Student: The target is DksA, an RNA polymerase-binding transcription factor from Micromonosporaceae. Its site is mostly helical, with adjoining loops, and the binder is a 76-residue minibinder.

Target: MTSTVHNPAELLRDTLEEQFRTHTDQLTELTVFSRQPDLGGYDRDTLNGLIASARQGVADAAQALRRMSEGTYGICERCQASIPVGRLEILPHARFCVPCQQKQVG

Starting design: MEELERRYSSRRVREGLREVRKLRRIYEASIEGASPEERERKAKRFEFFLEILVNGIIRDFDEEEAREFLRLVREQ

Modelled complex:
Amino acid sequence: MTSTVHNPAELLRDTLEEQFRTHTDQLTELTVFSRQPDLGGYDRDTLNGLIASARQGVADAAQALRRMSEGTYGICERCQASIPVGRLEILPHARFCVPCQQKQVG
Amino acid sequence: MEELERRYSSRRVREGLREVRKLRRIYEASIEGASPEERERKAKRFEFFLEILVNGIIRDFDEEEAREFLRLVREQ
Repeated sequence: MTSTVHNPAELLRDTLEEQFRTHTDQLTELTVFSRQPDLGGYDRDTLNGLIASARQGVADAAQALRRMSEGTYGICERCQASIPVGRLEILPHARFCVPCQQKQVG
Repeated sequence: MEELERRYSSRRVREGLREVRKLRRIYEASIEGASPEERERKAKRFEFFLEILVNGIIRDFDEEEAREFLRLVREQ
């Protein structure tokens, strides 16, 4: 007799795997789209911003999946505090708590 | 004017909404005179770009700001 045990981390992993695939597809499509001579009517700064956001999304999803495997998911990478659950509900791949995300210095 | 909006929404929320409206205006211009098939394809592209833009905007928001922003985007 066997039964499957489901837990919230398993559901979040499936979600993050789908997000990784989706963001990868988004980045690919944006990159191809941005090579059009007329940029499809979009200005270059808008497309560059979208590409940067999509690239970050791929990296975030990949790192979130790795941290789930390591047992560190949901812990801020900069200050090591727990990331608030409300933030994870909106951004399940978040790497930083809000203060650390806002304090990024170049 | 927008003075009341400023009193009830943070400046970051209002600036993010401005970026959403800019993207929406570009989309709306792109479908003028377009065939039904082109409109559907461009609408899917707009939803696609909008999702990317919104996710990028809310990365710096706290939970309350993010919820308010997402609600307002849906109302547009």

Tutor: All the structures and binding effects here come from computational prediction, not laboratory measurement.

Student: Is Ile26Gln with Tyr27Phe neutral for binding?

Tutor: No, it's predicted to be beneficial. In binder helix 2, Ile26 rests against target Tyr42. Gln26 keeps that contact and hydrogen-bonds to target Asp43 and Thr46, so an amide seems to suit this polar patch. Either ring at 27 only grazes target Tyr42. This variant becomes the working design.

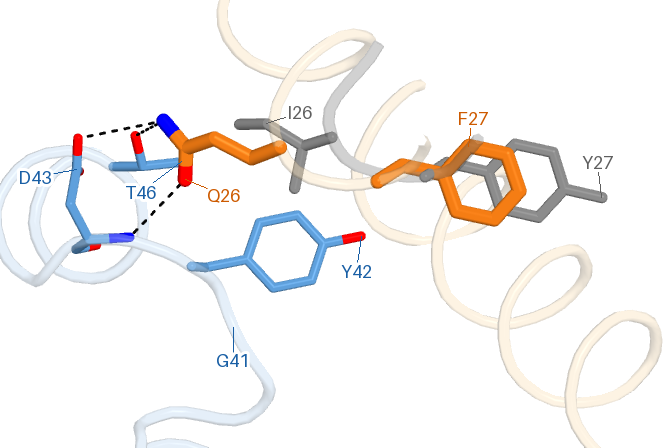
Ile26Gln and Tyr27Phe, old side chains gray and new orange, beside target Tyr42, Asp43 and Thr46 in blue. These views use one predicted model apiece and draw its polar contacts as dashes; the description keeps to bonds found in a majority of the models.

Student: Is the Arg12Trp, Leu23Trp, Ile52Trp and Ile58Phe variant an improvement or a regression?

Tutor: A large predicted regression. The binder has no reliable placement, so its new contacts are unknown. Its Ile52, in helix 3, sits among target Leu30, Leu50 and Ala54, where tryptophan may not fit.

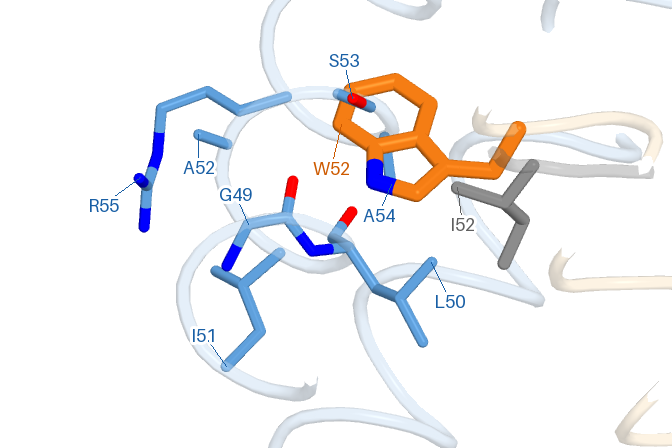
Ile52Trp, laid onto the earlier design's pose, near target Leu50, Ser53 and Ala54.

Student: Asp60Asn with Phe61Tyr: good idea or bad?

Tutor: Neither; computed binding holds steady. Asn60, ending helix 3, hydrogen-bonds to target Gln101 and Gln102, while loop position 61 stays peripheral. The added bonds bring no evident gain, and neither change is kept.

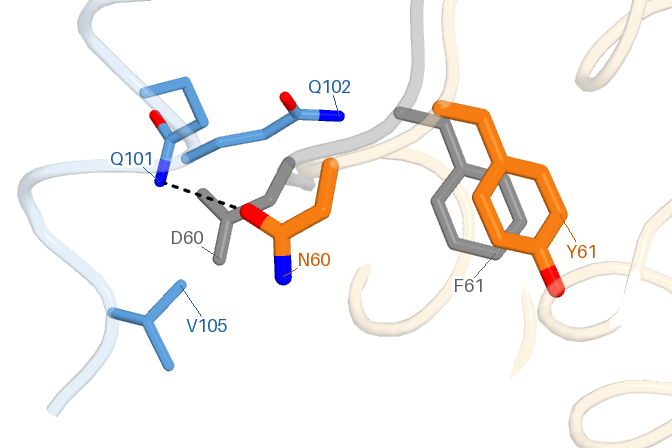
Asp60Asn and Phe61Tyr near target Gln101, Gln102 and Val105.

Student: Would Lys22Ala, Phe49Met, Leu53Phe and Ile58Val make a stronger or weaker binder?

Tutor: Much weaker, by prediction. Phe49 in helix 3 spans target Leu30, Phe33, Tyr42, Leu47 and Leu50; methionine reaches only Leu30 and Leu50 of these. Ala22 loses the salt bridge to target Asp43, and Phe53 loosens against target Leu50, though Val58 retains target Leu91. Underfilling that hydrophobic patch probably contributes.

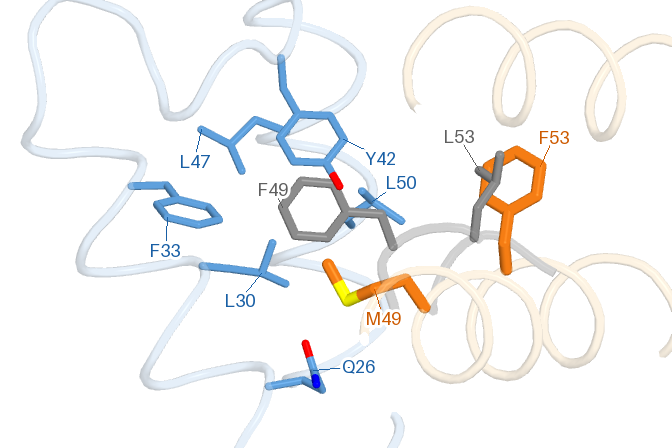
Phe49Met and Leu53Phe with target Leu30, Phe33, Tyr42, Leu47 and Leu50.

Student: Are Ser9Ala and Phe46Tyr bad news for binding?

Tutor: No, they're predicted to be neutral. Loop position 9 makes no lasting contact, and either ring at 46 just brushes target Tyr42. The working design stands.

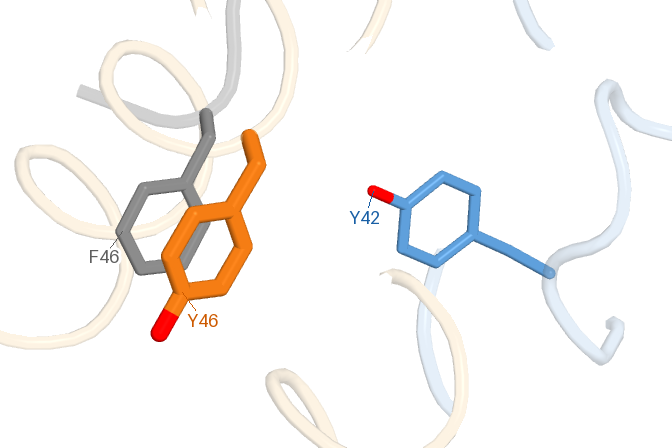
Phe46Tyr beside target Tyr42.

Student: Is Phe48Met with Ile52Val a neutral change?

Tutor: No, it's modelled as beneficial. In helix 3, Phe48 meets only target Glu29, whereas Met48 also reaches target Gln26 and Leu30. Val52 keeps isoleucine's partners, and binder Glu51 gains a hydrogen bond to target Gln26. Slimmer hydrophobic side chains may seat the helix better. Both carry forward.

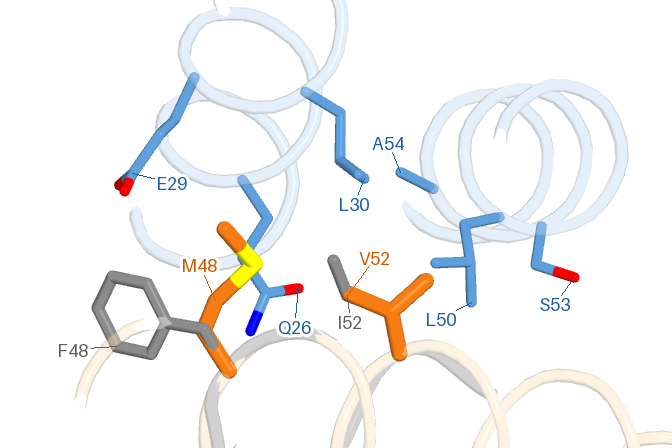
Ile52Val and Phe48Met with target Gln26, Glu29, Leu30 and Leu50.

Student: Do Met48Gln, Leu53Met, Ala66Asp and Arg67Asp bring an improvement or a regression?

Tutor: A large regression in predicted binding. Gln48 hydrogen-bonds to target Gln26 but gives up target Glu29 and Leu30, while Met53 still meets target Leu50. In helix 4, both aspartates lose touch with target Ile90. Polar groups probably cover these hydrophobic spots poorly.

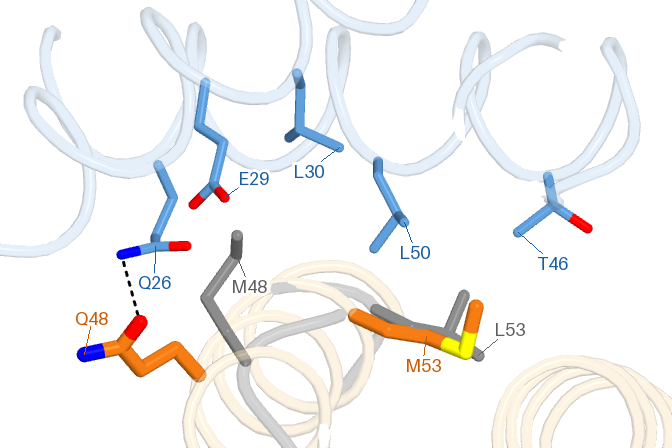
Met48Gln and Leu53Met with target Gln26, Glu29, Leu30 and Leu50.

Student: Lys22Arg, Phe27Tyr, Leu53Arg and Arg67Asn: good idea or bad?

Tutor: Neither, really; modelled binding is level. Arg53 keeps target Leu50 and hydrogen-bonds to the backbone of target Thr46, while Asn67 lets go of target Ile90, perhaps offsetting that. Positions 22 and 27 remain marginal. None is kept.

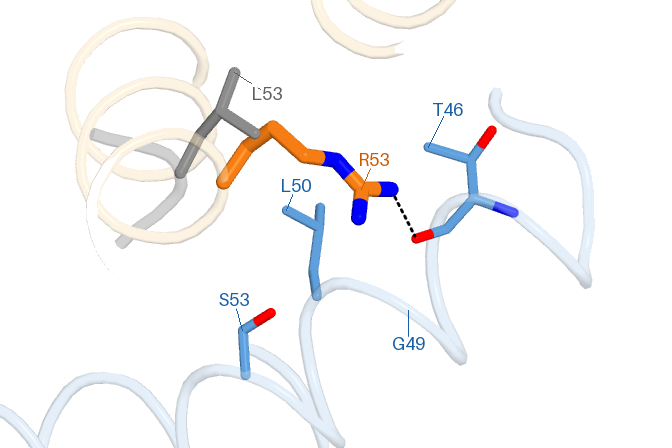
Leu53Arg near target Thr46, Leu50 and Ser53.

Student: With Ala29Arg, Gly56His, Phe61Leu and Glu63Ala, is the binder stronger or weaker?

Tutor: Stronger, in the prediction. His56 lies against target Ser53 and hydrogen-bonds to it, where glycine hardly reaches. Leu61 and the binder's Arg59 gain backbone hydrogen bonds to target Arg87, and position 63 moves from target Arg87 to Gly86. Arg29 merely skims target Asp43. Smaller side chains around the binder loop may let its backbone settle closer, though no change is isolated. All four join the working design.

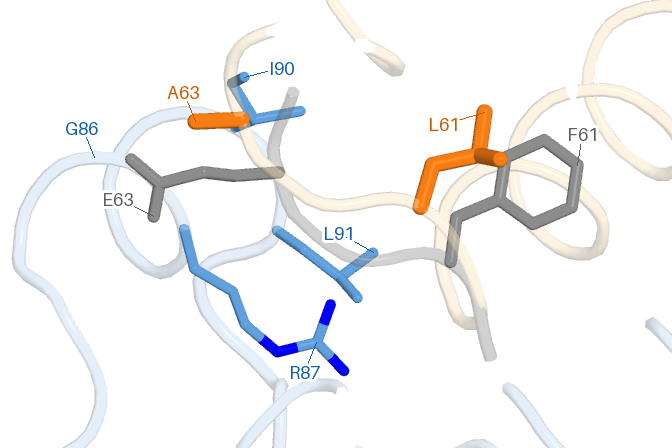
Glu63Ala and Phe61Leu with target Gly86, Arg87, Ile90 and Leu91.

Student: Is Val52Ala with Arg59Leu bad news?

Tutor: Yes, predicted binding suffers. Alanine scarcely reaches the pocket that valine fills around target Leu50. Leu59, late in helix 3, keeps the backbone bond but loses target Gln56 and the salt bridge to target Asp60. Either change could be responsible.

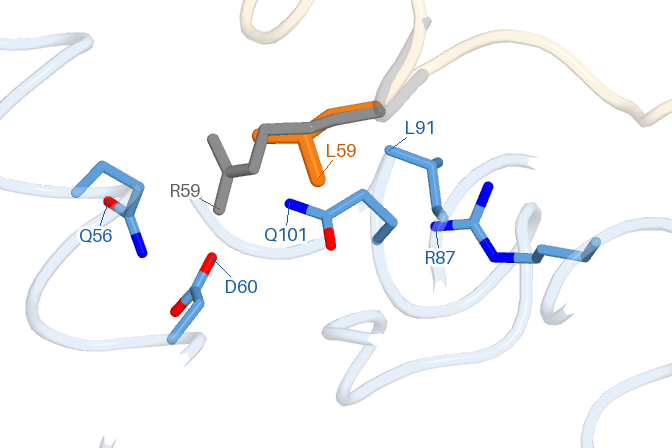
Arg59Leu with target Gln56, Asp60, Arg87 and Leu91.

Student: Are Val52Leu, Arg59Trp, Ala63Ser and Leu70Ala neutral together?

Tutor: No, they're computed to be highly detrimental. Leu52 loses target Leu50 and Ser53, suggesting a shape mismatch. Trp59 hydrogen-bonds to target His93 but forfeits the salt bridge. Ser63 loosens against target Gly86, and Ala70 loses a faint contact with target Ile90.

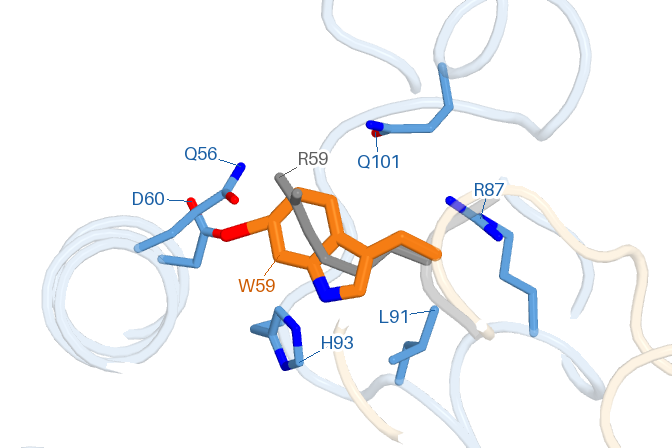
Arg59Trp with target Asp60, Leu91, His93 and Gln101.

Student: Is the Phe46Tyr, Met48Phe, Asp60Glu and Ala63Leu variant an improvement or a regression?

Tutor: A steep predicted regression. Phe48 again meets only target Glu29. Leu63 adds target Ile90, but binder Ala66 loses that contact and binder Leu61 loses its backbone bond. Positions 46 and 60 behave as before, so bulk at 48 or 63 is the likelier cause.

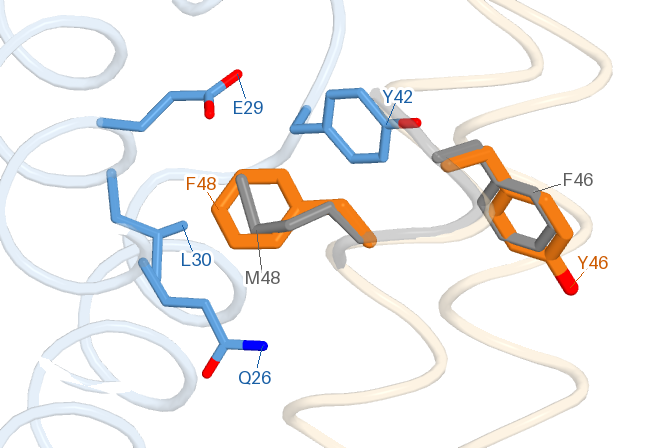
Met48Phe and Phe46Tyr with target Gln26, Glu29, Leu30 and Tyr42.

Student: Gln26Arg with Val52Ile: good idea or bad?

Tutor: Bad; expected binding drops. Arg26 forms a salt bridge with target Asp43 but surrenders glutamine's hydrogen bonds to that residue and target Thr46. With Ile52, both it and binder Met48 lose target Leu30. The charge pair apparently cannot repay these losses.

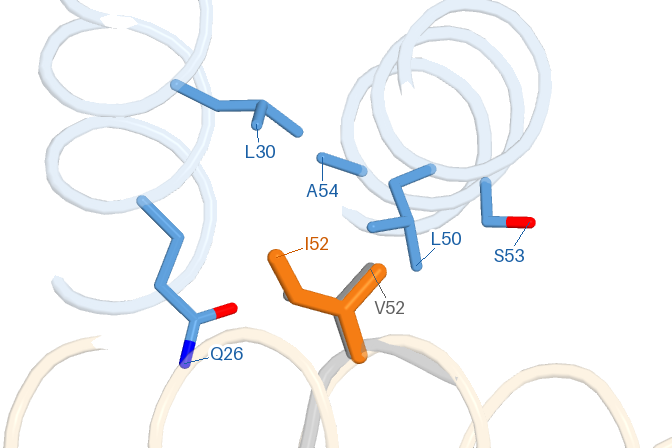
Val52Ile with target Gln26, Leu30, Leu50 and Ala54.

Student: Would Leu23Tyr and Arg45Glu give a stronger or weaker binder?

Tutor: Far weaker, as modelled. Glu45 in helix 3 stays against target Phe33 but loses arginine's salt bridge to target Glu29, which it may now repel. Tyr23 in helix 2 keeps target Tyr42 and adds Thr46, possibly crowding binder Gln26, which loses its contact with target Tyr42.

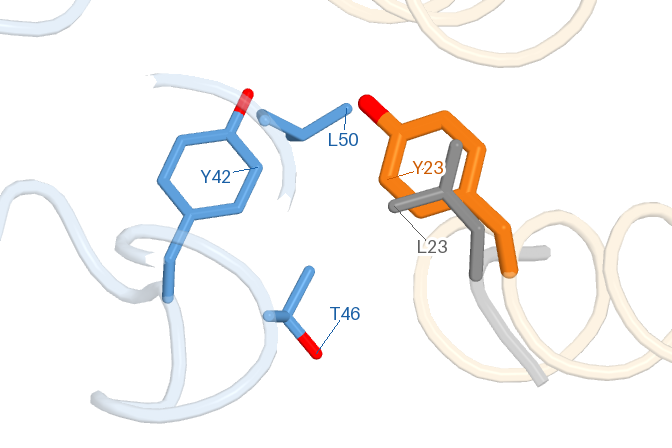
Leu23Tyr with target Tyr42, Thr46 and Leu50.

Student: Are Phe27Gly and Ala63Glu bad news?

Tutor: No, the prediction is neutral. Glu63 stays against target Gly86 and adds a hydrogen bond to its backbone. Position 27 still only grazes target Tyr42, while binder Ser30 gains contacts with target Gly40 and Tyr42, perhaps compensating for the missing ring. Neither is kept.

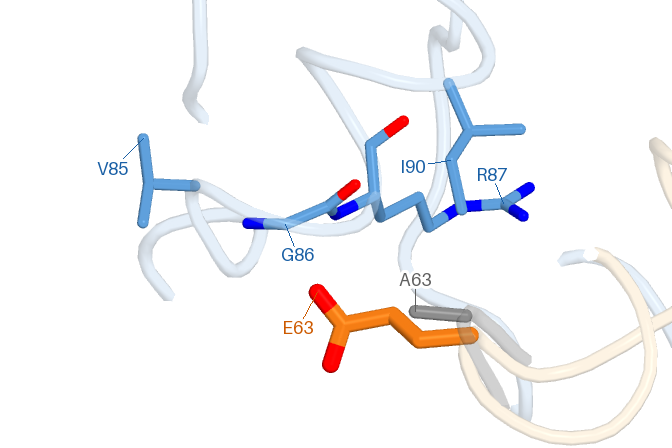
Ala63Glu near target Gly86, Arg87 and Ile90.

Student: Is combining Leu23Ala, Phe27Ile, Arg59Lys and Arg67Met neutral?

Tutor: No, it's predicted to be very detrimental. The binder shifts: positions 23 and 27 leave target Tyr42, and binder Gln26 loses its hydrogen bonds to target Asp43. Lys59, though positive, misses the salt bridge to target Asp60, so arginine's reach may matter. Met67 retains target Ile90.

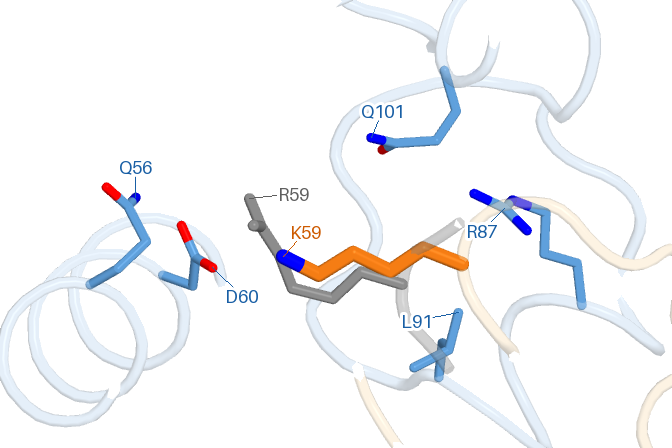
Arg59Lys with target Gln56, Asp60, Arg87 and Leu91.

Student: Is Leu23Asp with Arg67Tyr an improvement or a regression?

Tutor: A large computed regression. Tyr67 rests on target Ile90 as arginine does, but Asp23 abandons target Tyr42 and only brushes target Thr46 and Leu50. A charge replacing leucine's hydrophobic contact is the likelier cause.

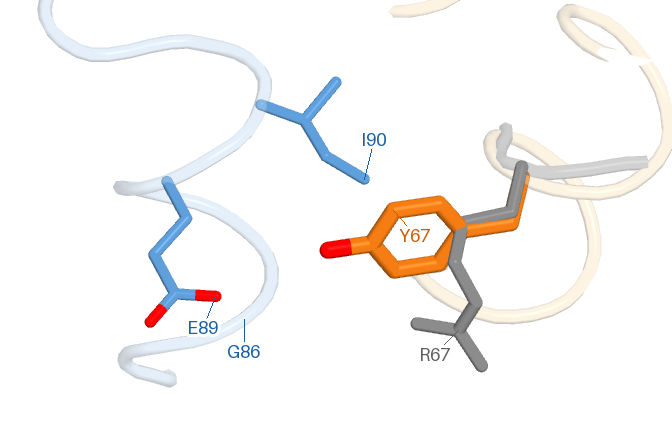
Arg67Tyr near target Gly86, Glu89 and Ile90.

Student: Which design is best overall?

Tutor: The one carrying Ile26Gln, Tyr27Phe, Ala29Arg, Phe48Met, Ile52Val, Gly56His, Phe61Leu and Glu63Ala. It is predicted to bind far better than the start, with a confidently modelled interface.

Its sequence: MEELERRYSSRRVREGLREVRKLRRQFERSIEGASPEERERKAKRFEMFLEVLVNHIIRDLDAEEAREFLRLVREQ

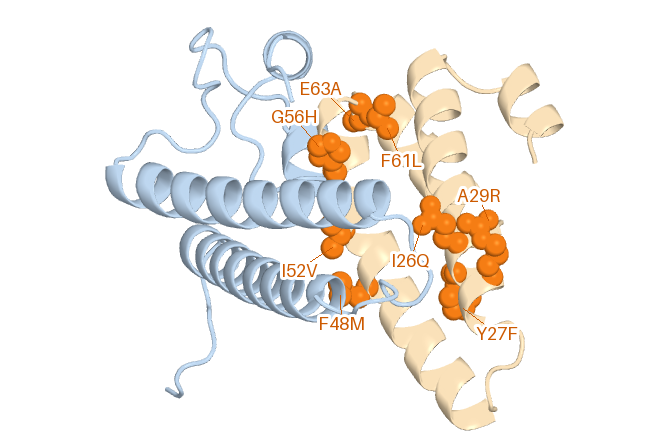
The final complex, target pale blue and binder pale orange, with side chains that differ from the start as orange spheres.

Student: What does this target want from a binder?

Tutor: The changes come in groups, so individual roles are inferred. The predictions favor a fitted hydrophobic face over target Leu30 and Leu50: flexible Met48, aromatic Phe49 and compact Val52 on the binder. Nearby, they favor binder Leu23 against target Tyr42, and binder Gln26 hydrogen-bonding to target Asp43 and Thr46.

Binder Arg45 and Arg59 supply positive partners for target Glu29 and Asp60. Binder His56 offers a hydrogen bond to target Ser53, and binder Leu61 a backbone bond to target Arg87.

The predictions disfavor variants that shrink or enlarge Val52, put a ring or an amide at 48, remove the ring at 49, or replace the binder's Leu23, Gln26, Arg45 or Arg59. Extra hydrogen bonds at the rim do not by themselves promise better predicted binding.